Much of this binding site is a run of β-strands and loops in which leucine, valine, methionine and phenylalanine lie among histidines and aspartates. A binder has to cover the greasy side chains without stranding the polar groups between them. The target is a bacterial MPN domain-containing protein, and the binder is a 115-residue nanobody, numbered sequentially rather than by an antibody scheme. Every structure and binding effect described here is a computer prediction, not a measurement.

Target sequence: MADLNVEQAHILLMNQNFRLIKHVKLSEGGITDTSVDVRVMMKEAVTAGATIMALAHNHPSGSPAPSRADDELTRKVKQACDIMRIFFMDHVIVTDGSFYSYHDKGKL

Starting nanobody: QVQLQESGGGLVQAGGSLRLSCAASGSNILYLPSTWYRQAPGKQREWVATMFITGRKWYASSVEGRFTLSRDNAKNTVYLQMNSLKPEDTAVYYCNLESLDGEYWGQGTQVTVSS

Computed backbone of the complex, before any changes:
């Protein structure tokens, strides 16, 4: 998420030692049901051999509060990861100077 | 374009301490996971430690309890505090950011631990 002026969604793929093995940009323009596809996320994770996934996206100059779309995606990806035996570690929403972590807020 | 500059390496006796810095320009490093690697001559690059966006940290077993990651948001800098150094910690240390437009690496900083 090098350019915080554009909404982007990313996954971070790690091995069991929390070594980052791949970083994948999923979308620009925010998270919607048409812009972020759980099938693509699972494909990338399996192909990379990842056992841990985190989801990250930014809200340019906005609130870090999750949207309903963010919540729905989080639920779906957590469920898919559970089935695939991938640890879904967190979904983080990043803003200028702050973040919201689903893990830290007890929402996973 | 992200540019990374490591510093803080040097020669130290076994049991000593060093603090490495990785200063970033061209992007806000605080919104990406940051990773330290090291490479001794003739060996493969070895993962040392990772700090996640939220500040959660993980360490290789060989350095757990001796090395500590931190960051300074105002300076756009990540630090690796290395305590109780051993001769086997001798290596060039690199900081790394991985994004879609490429992997970004600093040029490395040499750490030499004498016995």
């Amino acid at each position: 998420m090098a350019d915080l002026n554009v909404e982007q969604a990313h996954i971070l793929l790690m091995n069991q030692n929390f070594r980052l093995i791949k970083h994948v940009k999923l979308s620009e323009g925010g998270i919607t049901d048409t812009s972020v596809d759980v099938r693509v996320m699972m494909k990338e994770a399996v192909t990379a051999g990842a056992t841990i996934m985190a989801l990250a996206h930014n809200h340019p100059s906005g609130s870090p509060a999750p949207s309903r779309a963010d919540d729905e995606l989080t639920r779906k990806v957590k469920q898919a990861c559970d089935i695939m035996r991938i640890f879904f570690m967190d979904h983080v929403i990043v803003t200028d100077g702050s973040f919201y972590s689903y893990h830290d807020k007890g929402k996973l | 374009q992200v540019q990374l500059q490591e510093s803080g390496g040097g020669l130290v006796q076994a049991g000593g301490s060093l603090r490495l810095s990785c200063a970033a320009s061209g992007s806000n490093i605080l919104y990406l996971p940051s990773t330290w690697y090291r490479q001794a001559p003739g060996k493969q690059r070895e993962w040392v430690a990772t700090m996640f966006i939220t500040g959660r940290k993980w360490y290789a077993s060989s350095v757990e309890g001796r090395f500590t990651l931190s960051r300074d948001n105002a300076k756009n800098t990540v630090y690796l505090q290395m305590n109780s150094l051993k001769p086997e910690d001798t290596a060039v240390y690199y900081c790394n950011l991985e994004s879609l437009d490429g992997e970004y690496w600093g040029q490395g900083t040499q750490v030499t631990v004498s016995s």

In the starting model, Tyr31 of CDR1 rests on the target's Leu4, Val94 and Thr95 and hydrogen-bonds to the backbone of Thr95 and Gly97. Phe52 and Trp58 of CDR2 flank the target's Met89, while Glu98 and Leu100 of CDR3 reach the target's Leu20 and His10, respectively. Each variant is built on the current lead and compared with it.

R56G, in CDR2, ranks about level with the start. The binder's Arg56 only grazes the target's Met89 and His103, and glycine makes no lasting contact. The pose shifts: the binder's Leu32 and Ile53 find new packing, while its Phe52 leaves the target's Leu12. These gains and losses may cancel, and the starting design remains the lead.

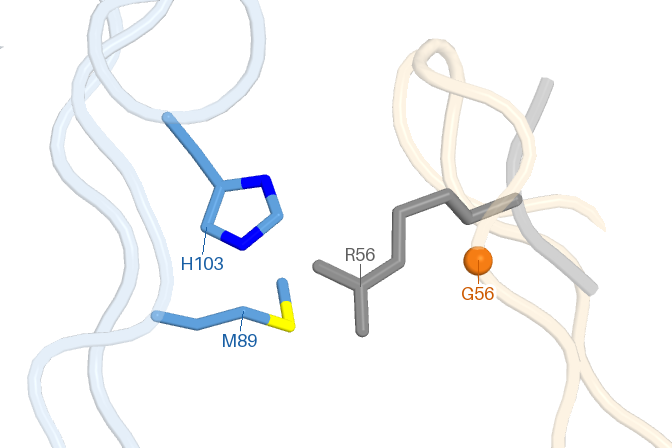
R56G beside the target's Met89 and His103, with the old side chain gray, the new one orange and target residues blue, as in all close-ups. The close-ups each come from a single predicted structure, whose polar contacts are dashed; the text goes by what most predictions agree on, which may be fewer bonds.

Y31F/L32R/P33V/W58L ranks far lower, and no reliable complex is predicted. Together the changes remove the hydroxyl of Tyr31, add a charge to CDR1, replace the proline lying on the target's Leu12 and shrink the side chain covering the target's Phe18 and Met89. The loss cannot be assigned to any one of them.

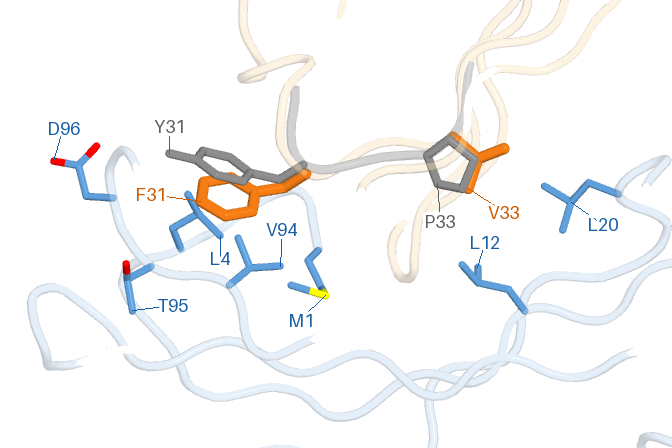
Y31F and P33V laid onto the earlier pose, near target residues including Leu4, Leu12, Val94 and Thr95.

With L100F, in CDR3, the design ranks higher. Leucine lies against the target's His10, Val24 and Lys25. Phenylalanine keeps His10 and Lys25, trades Val24 for His23 and forms a backbone hydrogen bond to His23. A flat ring plausibly suits these histidines better than a branched chain does. This variant becomes the current lead.

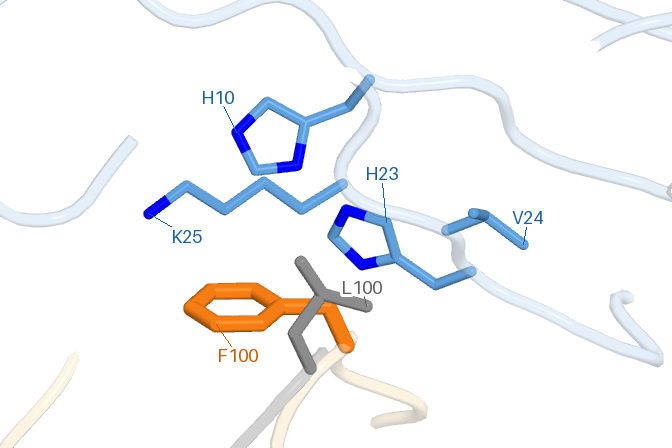
L100F with the target's His10, His23, Val24 and Lys25.

L30I/F52Y/T54E/E98M ranks lower and docks differently. The binder's Ile30 meets the target's Phe99 instead of Gly97, and Met98 lies on the target's Leu12, Met14 and Leu20. Tyr52 hydrogen-bonds to the target's Asp90 but gives up Leu12, Ala54 and Val92. Glu54 leaves the target's Val92 and Phe99 and merely brushes Asp104, a like charge. Lost nonpolar packing in CDR2 may outweigh the gains, though no change is tested alone.

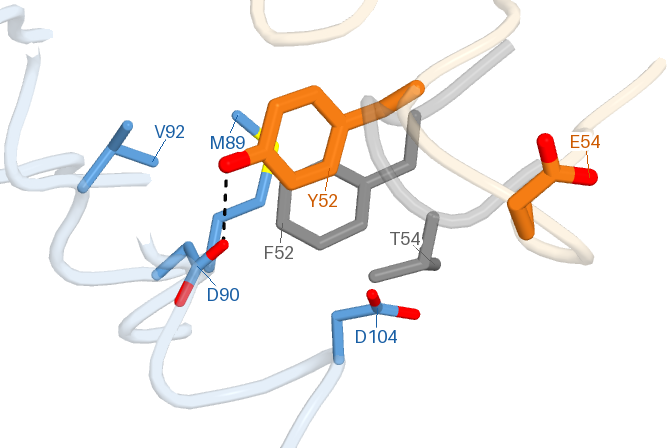
F52Y and T54E, with the old binder laid onto the new pose, near the target's Met89, Asp90, Val92 and Asp104.

L30R/Y31S/R56L/F100T falls far down the ranking, with no dependable pose. It removes the rings at binder positions 31 and 100, along with the hydrogen bond that Arg56 makes to the target's His103 in the current lead. Several supports vanish at once, so their individual importance stays unclear.

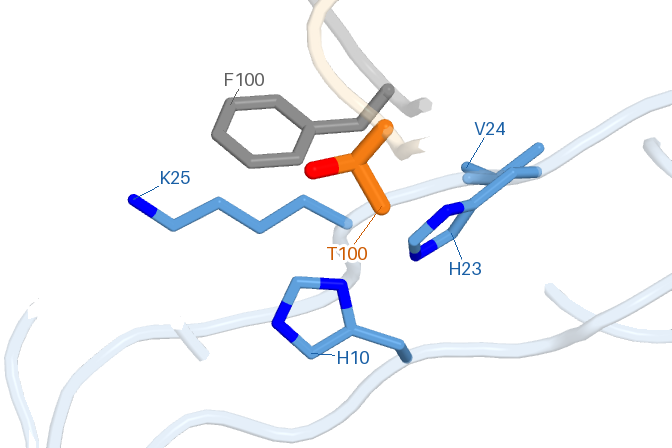
F100T laid onto the earlier pose, beside the target's His10, His23, Val24 and Lys25.

F52H ranks far lower, and its placement on the target becomes uncertain. In this lead, the binder's Phe52 sits among the target's Leu12, Ala54, Met89 and Val92, all nonpolar. Histidine is smaller and has ring nitrogens that need hydrogen-bond partners, so it probably fits poorly in these particular surroundings.

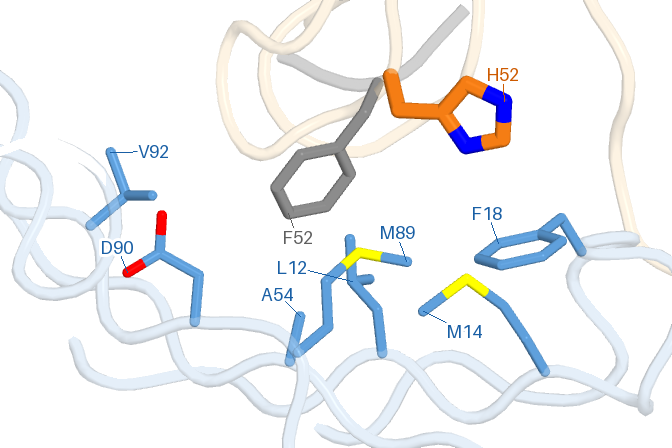
F52H among target residues including Leu12, Ala54, Met89 and Val92.

On its own, L30R ranks lower. The binder's Leu30 rests on the target's Gly97, whereas arginine forms a salt bridge with the neighboring Asp96. A charge pair near solvent often gains little, because both partners must shed water, and here it apparently fails to repay the lost packing.

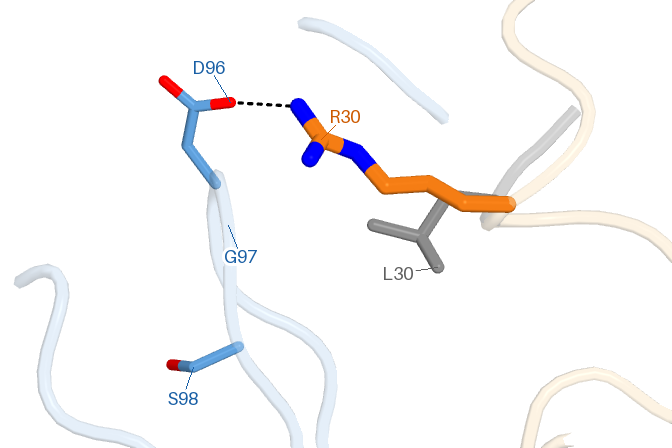
L30R beside the target's Asp96, Gly97 and Ser98.

R56N drops far below the lead and yields no trustworthy complex. The binder's Arg56 both lies against and hydrogen-bonds to the target's His103, which asparagine may be too short to reach. Yet glycine is tolerated in the starting design, where that contact is faint, so the arginine's value seems to depend on the rest of the interface.

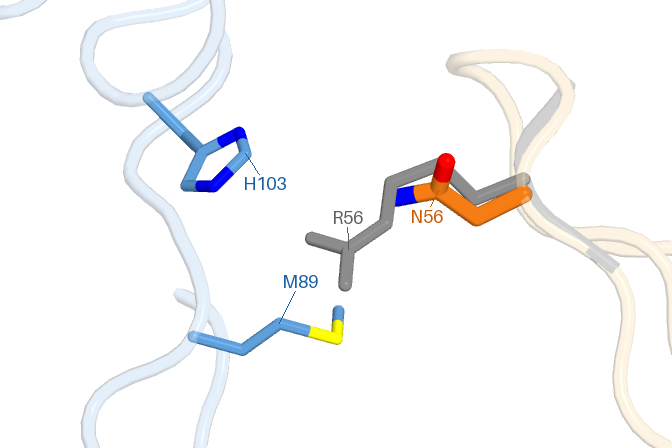
R56N near the target's Met89 and His103.

Y31D also ranks far lower, without a settled pose. In this lead, the binder's Tyr31 covers the target's Leu4 and Val94. Aspartate offers little nonpolar surface and brings a negative charge near the target's Asp96, and either could be costly.

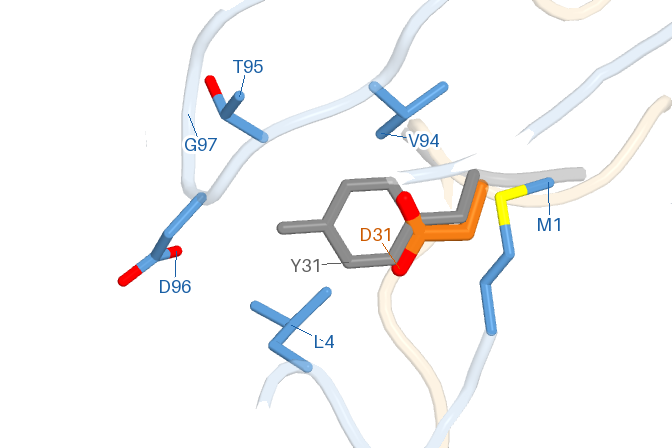
Y31D laid onto the earlier pose, near target residues including Leu4, Val94 and Asp96.

For Y31N/T50Y/R56F/S99D the rank is far lower, and the model cannot place the binder with confidence. The variant loses the Tyr31 ring and the Arg56 hydrogen bond. It also adds bulk at binder position 50, close to the target's Phe18 and Arg19, and a charge at binder position 99, close to the target's His23. Any of these might contribute.

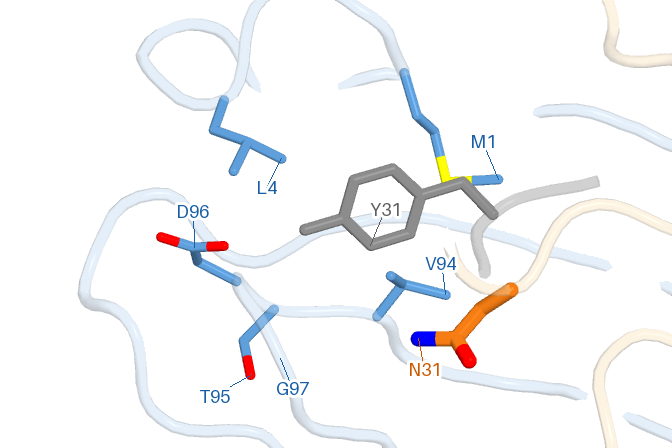
Y31N laid onto the earlier pose, near target residues including Leu4, Val94 and Thr95.

L30V ranks lower. The shorter valine loses leucine's contact with the target's Gly97 and finds no steady replacement. The binder's Tyr31 gains a hydrogen bond to the Gly97 backbone, but its Phe100 loses the bond to the target's His23 and the packing on Lys25. A small change in CDR1 thus seems able to loosen CDR3.

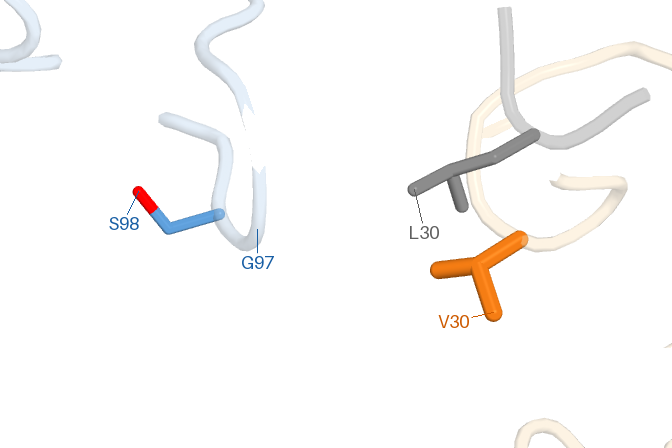
L30V beside the target's Gly97 and Ser98.

W58M lands far lower, with no credible docking. The binder's Trp58 spans the target's Phe18 and Met89. Methionine is hydrophobic too, but it is narrow and flexible, which suggests that this spot needs the broad, rigid face of the indole.

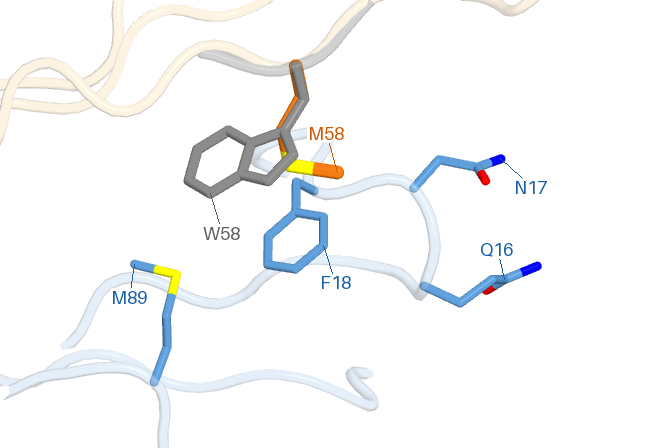
W58M laid onto the earlier pose, with the target's Gln16, Asn17, Phe18 and Met89.

Y31Q/T50S/I53L/T54I ranks far lower and again lacks a reliable pose. The binder's Thr50 and Ile53 make only glancing contacts beforehand, while its Thr54 rests on the target's Val92 and Phe99. Replacing Tyr31 with a polar side chain echoes Y31D, but the accompanying changes prevent a firm attribution.

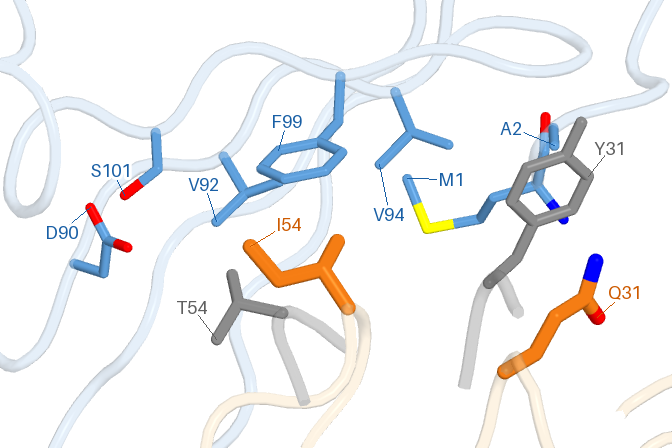
T54I and Y31Q near target residues including Val92, Val94 and Phe99.

E98V, in CDR3, ranks higher. Glutamate lies against the target's Leu20 and Lys22, with a backbone hydrogen bond to His23. Valine keeps Leu20 and adds Leu12, and an uncharged side chain probably suits this leucine pair better. The pose shifts as well. The binder's Leu32 settles on the target's Leu12 and Ala56, and its Trp47 gains the target's Phe18.

Some contacts go: the binder's Leu30 leaves the target's Gly97, its Pro33 leaves Leu20, and its Tyr31 no longer holds any steady contact. This variant is now the current lead, so further changes act on a rearranged interface.

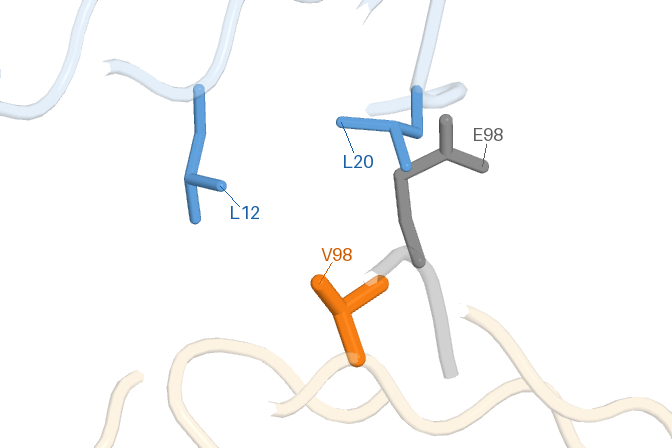
E98V, with the old binder laid onto the new pose, beside the target's Leu12 and Leu20.

P33E leaves the rank essentially unchanged. The binder's Pro33 rests on the target's Leu12, while glutamate only skims Leu12, Met14, Phe18 and Leu20. The binder's Leu30 picks up the target's Ser98, but contacts with the target's Phe18 and a hydrogen bond to its Met89 backbone are lost. The contacts do not explain why this costs so little, and the change is not kept.

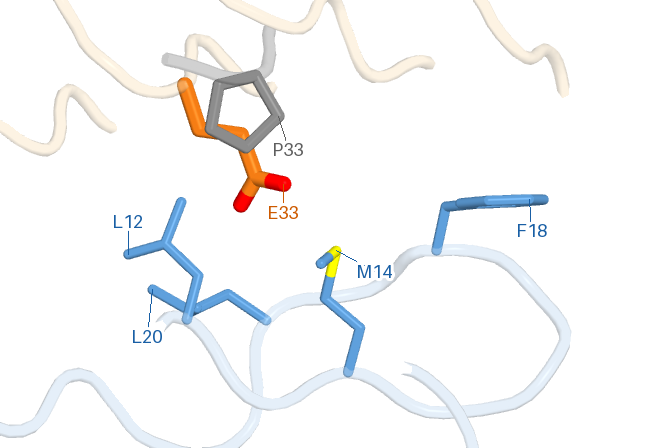
P33E near the target's Leu12, Met14, Phe18 and Leu20.

T50K/F52W/R56T/F100M ranks far lower, leaving the complex ill-defined. It puts a charge against the target's Phe18, enlarges the ring at binder position 52 and removes the arginine that bonds to the target's Met89 backbone and His103. It also replaces Phe100, which in this lead nestles among the target's His10, Ala56, His57, Asn58 and Val94. These effects cannot be separated.

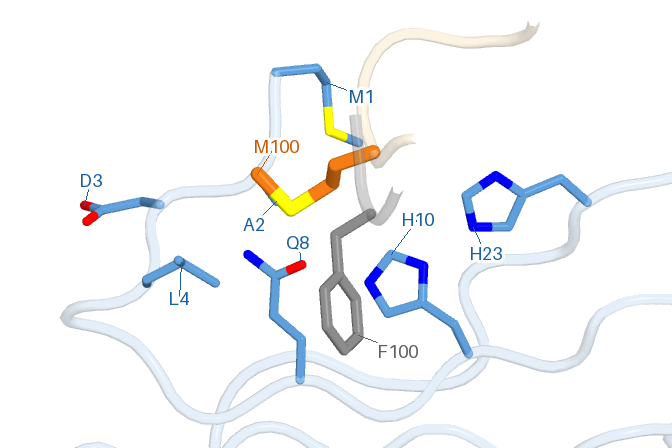
F100M laid onto the earlier pose, near target residues including Leu4, His10 and His23.

T50L ranks lower. Both threonine and leucine touch the target's Phe18, but the pose moves. The binder's Tyr31 and Pro33 regain the target's Val94 and Leu20, and framework Tyr37 hydrogen-bonds to the target's Arg19. Meanwhile, the binder's Leu32 comes off the target's Leu12 and Ala56, and its Arg56 loses the bond to the Met89 backbone. The larger side chain may push the binder out of a better arrangement.

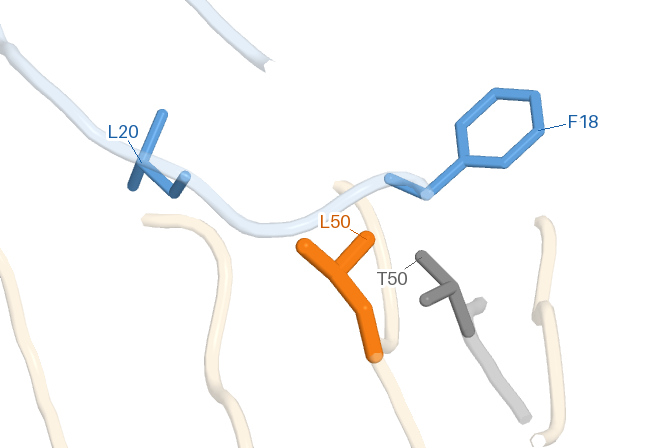
T50L beside the target's Phe18 and Leu20.

L30R/Y31F/P33L/F52H ranks higher and takes over as the lead. Where the binder's Leu30 only grazes the target, Arg30 hydrogen-bonds to the target's Thr95 backbone and lies on Gly97. Leu33 keeps the target's Leu12 and extends to Met14. Phe31, like the tyrosine it replaces, has no steady contact. His52 gives up the target's Ala54 but keeps Met89, Asp90 and Val92.

L30R and F52H each rank lower when made alone in an earlier lead. Here the arginine has a different partner, and position 52 lies beside an aspartate and away from Leu12, which may make histidine acceptable. The shifted pose or the companion changes could explain the reversal, and no single change can be credited.

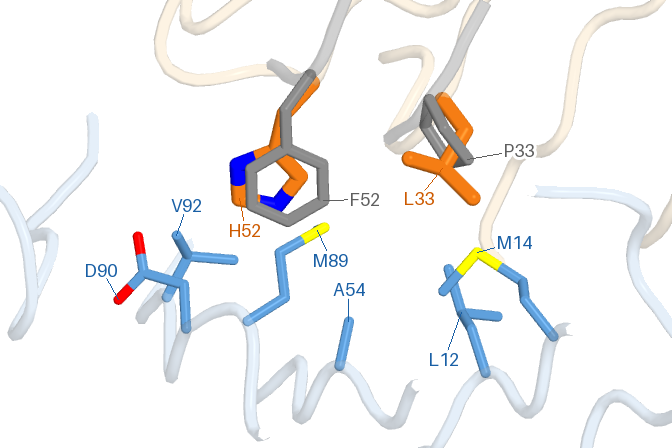
F52H and P33L with the target's Leu12, Met14, Ala54, Met89, Asp90 and Val92.

This design, carrying L30R/Y31F/P33L/F52H/E98V/L100F, is the best overall. It ranks far higher than the start, and its interface is predicted with confidence.

Final nanobody: QVQLQESGGGLVQAGGSLRLSCAASGSNIRFLLSTWYRQAPGKQREWVATMHITGRKWYASSVEGRFTLSRDNAKNTVYLQMNSLKPEDTAVYYCNLVSFDGEYWGQGTQVTVSS

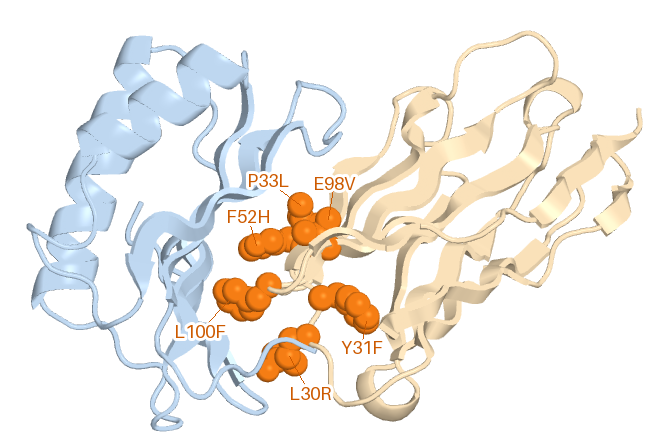
The final complex, with the target pale blue, the binder pale orange and side chains that differ from the start as orange spheres.

The predictions favor a binder that covers the target's Leu12, Met14 and Leu20 with aliphatic side chains, here Leu32, Leu33 and Val98. They favor phenylalanine at binder position 100, against the target's His10, and tryptophan at 58, across the target's Phe18 and Met89, with a small threonine at 50 alongside. The binder's Ile53 and Thr54 cover the target's Val92, Val94 and Phe99. At the edges, long arginines at binder positions 30 and 56 reach the target's Thr95 backbone and its Met89 and His103.

The predictions disfavor shrinking Trp58, putting leucine at binder position 50, shortening Arg56 once it is engaged, and placing aspartate at 31 while that position covers nonpolar surface. A new salt bridge is not enough by itself to raise the rank. At binder positions 30 and 52, the favored side chain depends on context: leucine and phenylalanine are preferred in the earlier pose, while arginine and histidine appear in the best design only together with the changes around them.